The target is an RNase III domain-containing protein from Penicillium.

Target sequence: MSTYLSAESIRAIESILNYEFHDKSLLDKAFEAPGATEARGGHQRQALIGDAALKLVLTELGYEGNASTGEITISRDSRVSNENLKRLGESLGLNAYFRLNPSSQGVVPRSMMATTMEAIIGAVYLDSGKDMATTRALVNRLGI

Starting nanobody binder, numbered sequentially along its chain: EVQLVESGGGLVQAGGSLRLSCVASGIILNEGATAWYRQPPGNERDWVATILGDVILYADSVKGRFTVSRDNAKNTLYLQMNSLEPEDTATYYCWDNKNFIWGQGTLVTVSS

Backbone model:
């Protein structure tokens, strides 16, 4: 599969995630803003999957810890917030790998990093064969 | 009570060195991404360096000059800053992502 990310960049990102992709194109797509290529939507569909998987992982962790429903909701909402995901992704240097819409003239959309983080989670979920144990390991690795 | 406390900031001449410390209490620093940020006067807070397990990352502007490290026995994150430039002037903050907490910051001023 051809990718826009170099093999070197892919290895760097895989080291951050502690996950080696079988289909590198899933990781490559995660960094593509809507409109960055002729393909529509960029990372959005993977991010939708990743959002659901992330919320399930966090909900399961709270359930397993015998947290109340209110405690689970407050903690989950805080950790999935755009602010938290953006801060984490920036501290991992992941902004260096963005592919932006050329018409944006280099301006990074406000939700770009949060959506990318969700798309990465979605990419691992899909690439692992929809394995929630692998997805949970990623969430734990990243400290979400 | 959970807190991160930075220290080691001060005034230094260009070309000099400083070592910042971030001591954590109430949490363990080695369980997720822990990072240094800096906020130059009148500007937004910028990422500087991160430790995540075996992975160590630096912003391009500090590569080769700054070194981040962690002492797990002291629950302390360090930032060794060498070859300081006036552009490095900022308040430096420690951040722990897993616990969603910032330190209070320590001011570094680099004079020419």
């Amino acid at each position: 599969m051809s990718t826009y990310l170099s093999a070197e960049s892919i290895r760097a990102i895989e080291s951050i995630l502690n996950y080696e992709f079988h289909d590198k194109s899933l990781l490559d797509k995660a960094f593509e803003a809507p409109g960055a290529t002729e393909a529509r939507g960029g990372h959005q569909r993977q991010a939708l999957i990743g959002d659901a998987a992330l919320k399930l992982v966090l909900t399961e962790l709270g359930y397993e810890g015998n947290a109340s429903t209110g405690e689970i909701t407050i903690s989950r909402d805080s950790r999935v917030s755009n602010e938290n995901l953006k801060r984490l992704g920036e501290s991992l240097g992941l902004n260096a790998y963005f592919r932006l819409n050329p018409s944006s003239q280099g301006v990074v959309p406000r939700s770009m990093m949060a959506t990318t983080m969700e798309a990465i989670i979605g990419a691992v979920y899909l690439d692992s064969g929809k394995d929630m144990a692998t997805t949970r390991a990623l969430v734990n690795r990243l400290g979400i | 009570e959970v807190q991160l406390v930075e220290s080691g900031g001060g005034l230094v001449q260009a070309g000099g060195s400083l070592r910042l410390s971030c001591v954590a209490s109430g949490i363990i620093l080695n369980e997720g991404a822990t990072a240094w940020y800096r906020q130059p006067p009148g500007n937004e807070r910028d990422w500087v360096a991160t430790i995540l397990g075996d992975v160590i990352l630096y912003a391009d502007s500090v590569k080769g000059r700054f070194t981040v490290s962690r002492d797990n026995a002291k629950n302390t994150l360090y930032l060794q800053m060498n070859s300081l430039e006036p552009e490095d002037t900022a308040t430096y903050y420690c951040w722990d992502n897993k616990n969603f907490i910032w330190g209070q910051g320590t001011l570094v001023t680099v004079s020419s």

All structures and binding effects here are computed predictions, not measurements.

Does editing the binder from L to F at position 52 weaken its interaction with the target?

Prediction: Yes, it is far weaker than with the reference, the best design so far, which here is the starting nanobody. In CDR2, L52 rests against target R141, while the F52 variant cannot be placed reliably on the target. The rigid aromatic ring may be too bulky for this spot.

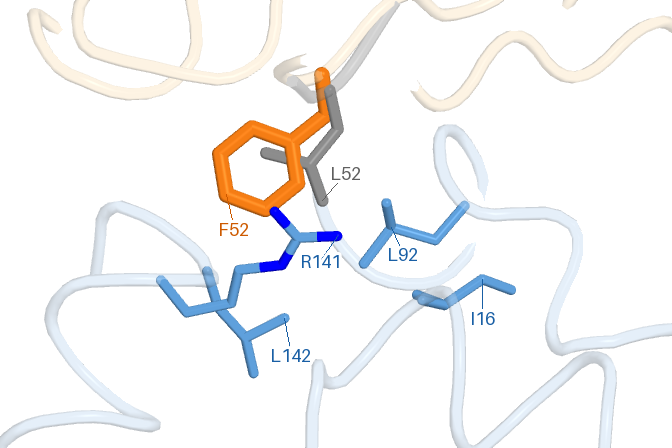
L to F at position 52 is overlaid on the reference pose near target I16, L92 and R141, with the old side chain gray, the new orange and target residues blue. Here and below, any dashes link polar atoms that lie close in one sampled model; the description keeps to bonds found in a majority of the models.

Does L to Y at position 57 strengthen or weaken the complex?

Prediction: It weakens it greatly. L57, also in CDR2, lies against target I16 and L92, and no dependable arrangement emerges with Y57. Tyrosine's size and polar hydroxyl probably suit this hydrophobic patch poorly.

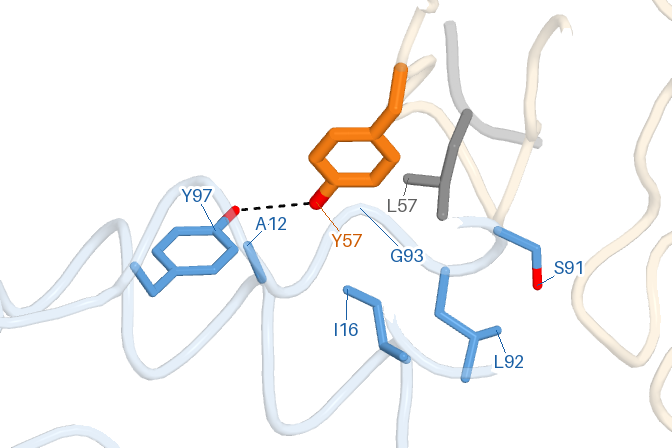
L to Y at position 57 is shown near target I16, S91 and L92.

Could you check whether L to R at position 52, with G to R at position 53, gives the target a stronger partner than the reference?

Prediction: No, a much weaker one. Binder L52 contacts target R141 and G53 grazes it, but the edited binder's placement is uncertain. Added positive charge beside an arginine could be repulsive, though this step separates neither edit's effect.

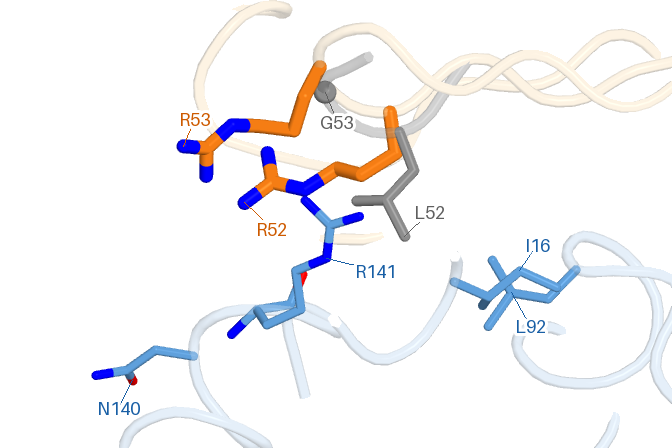
L to R at position 52 and G to R at position 53 are overlaid near target N140 and R141.

Does N to D at position 97 weaken the interaction?

Prediction: Yes, severely. In CDR3, N97 touches target L88 and hydrogen-bonds to the backbone of target G143, whereas D97 yields no trustworthy structure. Aspartate is similar in size but charged and lacks the amide's hydrogen-bond donor, which suggests that the amide matters.

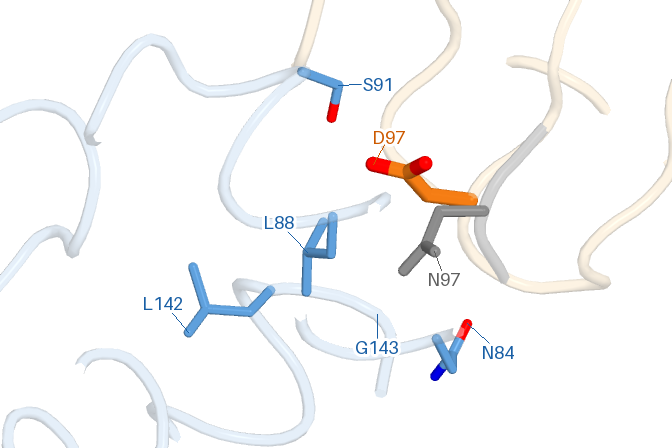
N to D at position 97 is overlaid near target N84, L88 and G143.

Do L to D at position 52 and F to D at position 100 strengthen or weaken the complex?

Prediction: They weaken it sharply. Binder L52 meets target R141, and F100 in CDR3 meets target N84. With both aspartates, the contacts are unresolved. Lost nonpolar packing at either site may outweigh any attraction to the target's arginines.

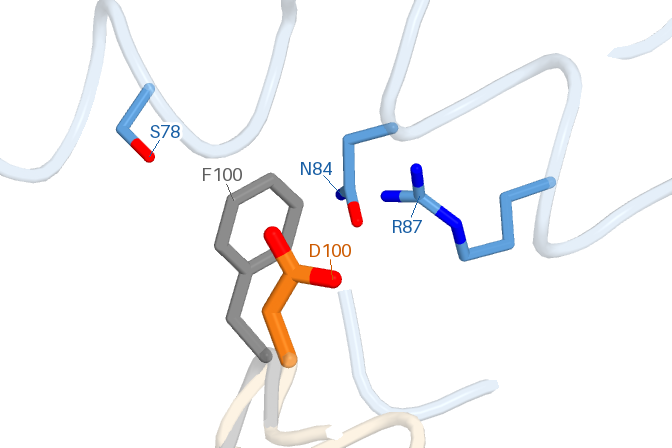
F to D at position 100 is overlaid near target S78, N84 and R87.

Do L to I at position 57 and K to R at position 98 give the target a stronger partner?

Prediction: Yes, a stronger one, and both edits enter the reference. I57 keeps leucine's contacts with target I16 and L92. In CDR3, R98 retains the hydrogen bond from its backbone to target R79, adds hydrogen bonds to the backbone and side chain of target N140, and leans on target G143. Binder V55 also gains contact with target S15. Arginine's broad, donor-rich tip plausibly helps, but neither edit is tested alone.

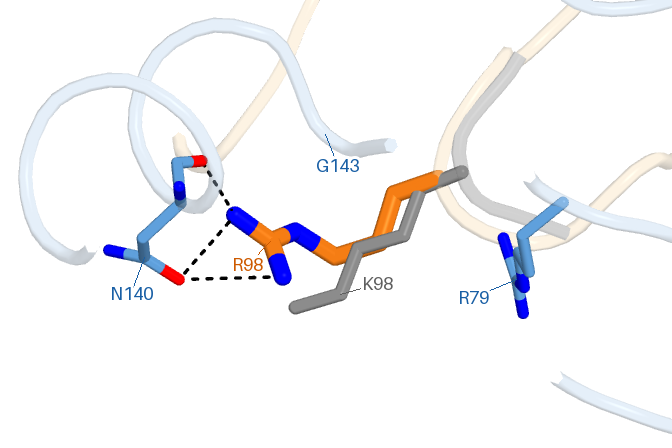
K to R at position 98 is shown with target R79, N140 and G143.

Do A to L at position 35 and R to S at position 98 weaken the interaction?

Prediction: Yes, it falls far below the new reference. A35 in CDR1 only brushes target S91, while R98 engages target R79, N140 and G143. The variant has no reliable placement. Leucine may crowd the interface, serine may be too short to reach target N140, or both.

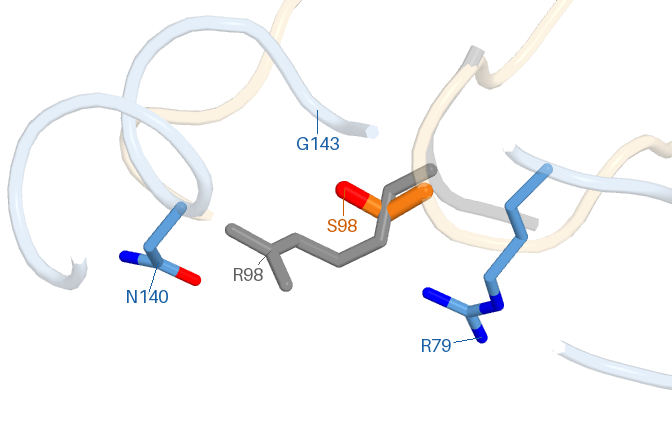
R to S at position 98 is shown with target R79, N140 and G143.

Does T to W at position 50 strengthen or weaken the complex?

Prediction: It weakens it greatly. T50 in CDR2 sits against target S91 and hydrogen-bonds to its backbone, while W50 leaves the complex poorly defined. Tryptophan removes the hydroxyl and probably needs more room than is available.

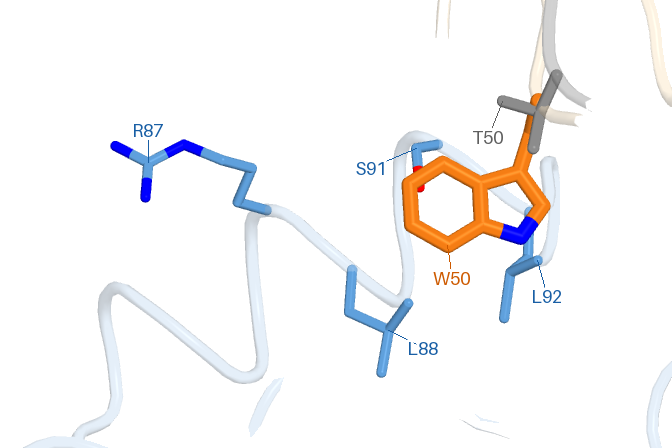
T to W at position 50 is overlaid near target L88, S91 and L92.

Does L to F at position 52, now made alongside I57 and R98, give the target a stronger partner?

Prediction: No, again a far weaker one. In this reference, L52 touches both target I16 and R141, and F52 still gives no convincing fit. The repeated result suggests that the difficulty lies with the ring itself.

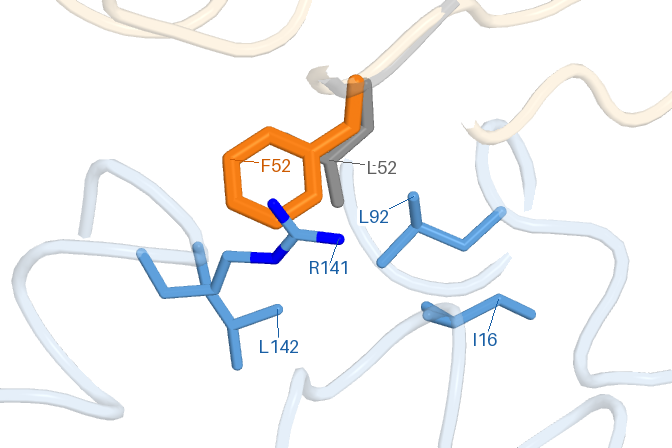
L to F at position 52 is overlaid near target I16, R141 and L142.

Does T to Y at position 50 weaken the interaction?

Prediction: Yes, by a wide margin. T50 bonds to the backbone of target S91, but no contacts can be trusted for Y50. Tyrosine also has a hydroxyl, yet its ring likely holds that group too far out to substitute.

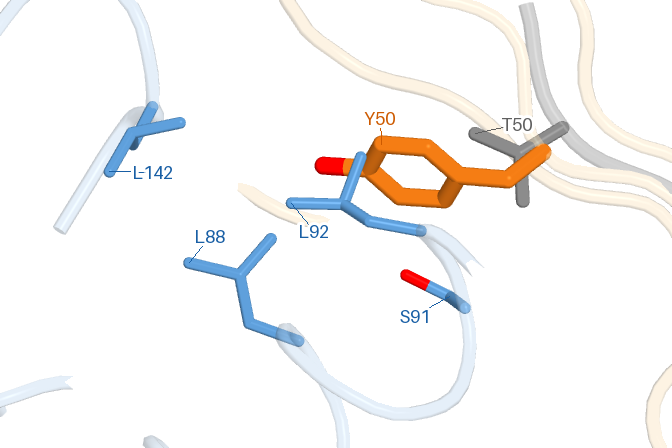
T to Y at position 50 is overlaid near target L88, S91 and L92.

Does I to G at position 57 strengthen or weaken the complex?

Prediction: It weakens it severely. I57 covers target I16 and L92, whereas the G57 variant finds no clear position on the target. Glycine offers no side chain to pack and may loosen the binder's backbone. Together with the tyrosine result, this points to a need for a medium-sized aliphatic residue.

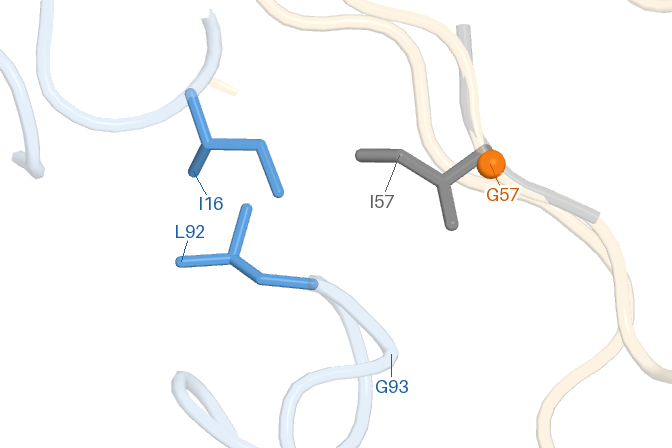
I to G at position 57 is overlaid near target I16, L92 and G93.

Could you check whether T to P at position 50, with R to Y at position 98, makes a stronger partner?

Prediction: No, a much weaker one. T50 hydrogen-bonds to target S91 and R98 to target N140, while the variant's geometry is uncertain. Proline lacks a hydroxyl and constrains the backbone, and tyrosine lacks arginine's array of donors, so either could be responsible.

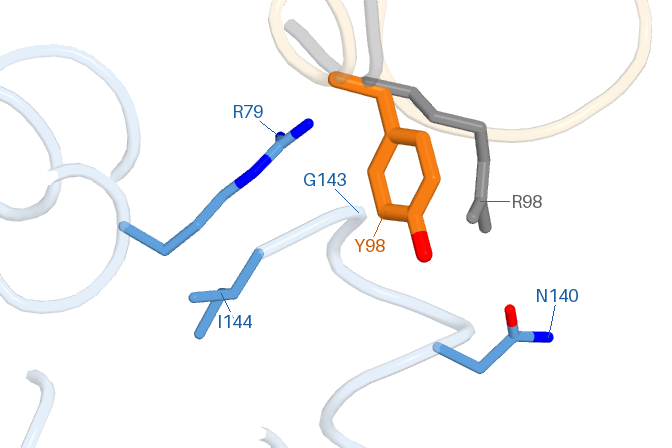
R to Y at position 98 is overlaid near target R79, N140 and G143.

Does T to E at position 50 weaken the interaction?

Prediction: Yes, drastically. T50's close contact with target S91 gives way to an unresolved interface. Glutamate is longer and negatively charged, and like the other replacements here it probably cannot reproduce threonine's short-range hydrogen bond.

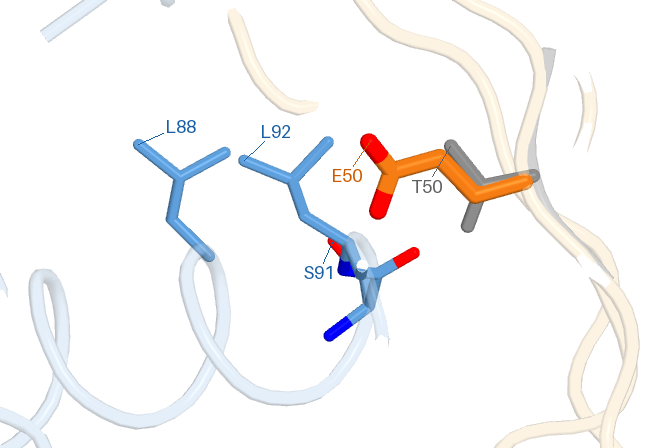
T to E at position 50 is overlaid near target L88, S91 and L92.

Does N to Q at position 97 strengthen or weaken the complex?

Prediction: It strengthens it, and Q97 joins the reference. Like N97, it touches target L88 and bonds to the backbone of target G143. It also rests against G143 and gains a hydrogen bond to target N84. Unlike aspartate, glutamine preserves the neutral amide, and its extra methylene apparently improves the reach.

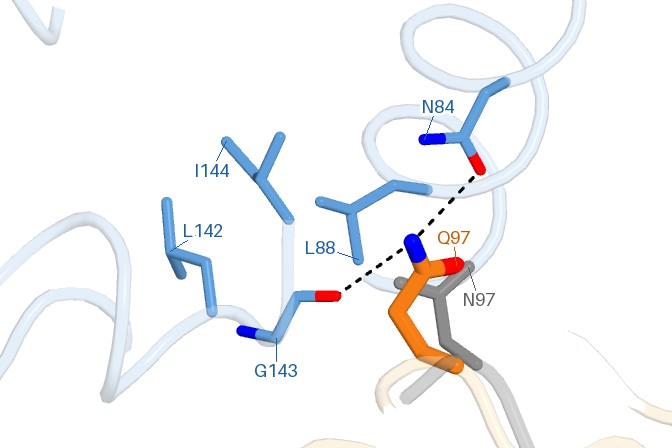
N to Q at position 97 is shown with target N84, L88 and G143.

Do G to L at position 32 and V to I at position 55 give the target a stronger partner?

Prediction: No, a far weaker one. G32 in CDR1 has no lasting target contact, and V55 in CDR2 lies against target S15 and I16. The variant cannot be positioned reliably, so contacts leave the cause open. The loop may need glycine's flexibility, or isoleucine may crowd the target helix.

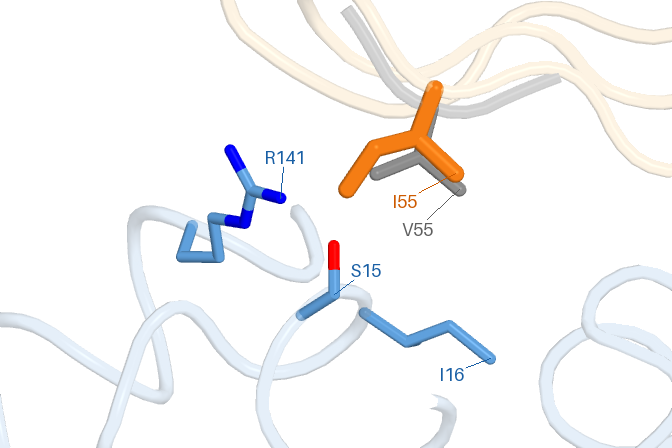
V to I at position 55 is overlaid near target S15, I16 and R141.

Does A to L at position 33 weaken the interaction?

Prediction: No, the interaction tightens, and L33 is carried into the reference. A33 in CDR1 only skims target L88, whereas L33 settles against target L92. The longer nonpolar side chain seems to fill space beside the hydrophobic patch that binder I57 already contacts.

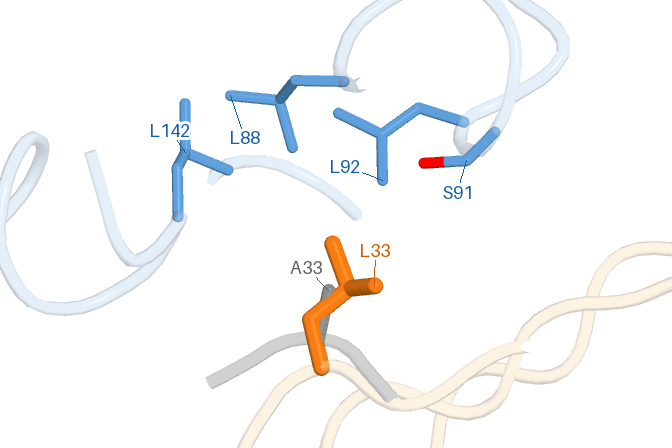
A to L at position 33 is shown with target L88, L92 and L142.

Does E to D at position 31 strengthen or weaken the complex?

Prediction: It does neither appreciably, so the reference keeps E31. Neither residue at this CDR1 position makes persistent contact with the target, which probably explains why shortening the side chain while keeping its charge matters little.

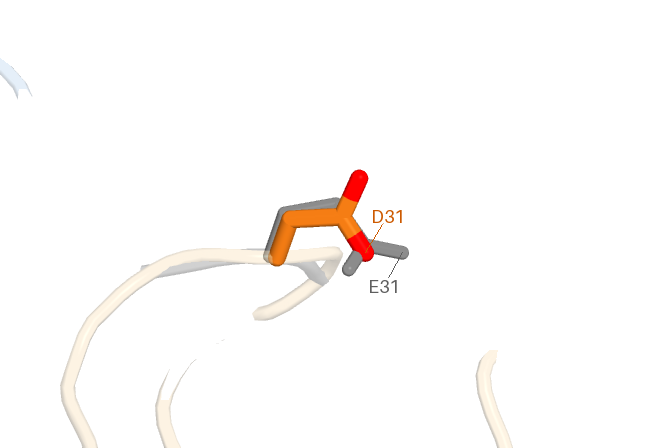
E to D at position 31 is shown with no target residue close enough to draw.

The best design carries A to L at position 33, L to I at position 57, N to Q at position 97 and K to R at position 98. It is predicted to bind far better than the start, with a confidently modelled interface.

Final sequence: EVQLVESGGGLVQAGGSLRLSCVASGIILNEGLTAWYRQPPGNERDWVATILGDVIIYADSVKGRFTVSRDNAKNTLYLQMNSLEPEDTATYYCWDQRNFIWGQGTLVTVSS

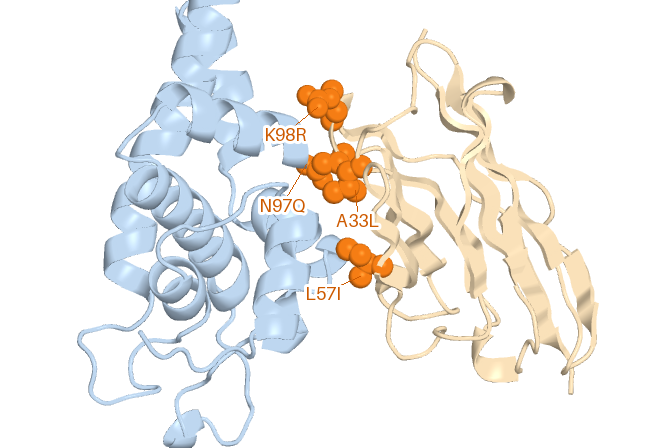
The final complex shows the target in pale blue and the binder in pale orange, with side chains that differ from the start as orange spheres.

What does this target want from a binder?

The predictions favor medium-sized aliphatic side chains around target I16, L92 and R141, supplied by binder L33, L52, V55 and I57. They also favor hydrogen-bonding groups of suitable reach: small T50 for target S91, the neutral amide of Q97 for target N84 and G143, and probably R98 for target N140. Aromatic residues complete the modelled interface, though none is tested alone: Y37, W95 and W102 on target R87, W47 on target E90, S91 and G93, and F100 on target S78, R79 and N84.

On the binder, the predictions argue against aromatic rings at positions 50, 52 and 57, acidic residues at 50 and 97, and glycine at 57. Charge at 52, 53 or 100, larger residues at 32, 35 or 55, proline at 50, and serine or tyrosine at 98 also look unfavorable, although that evidence comes only from paired edits.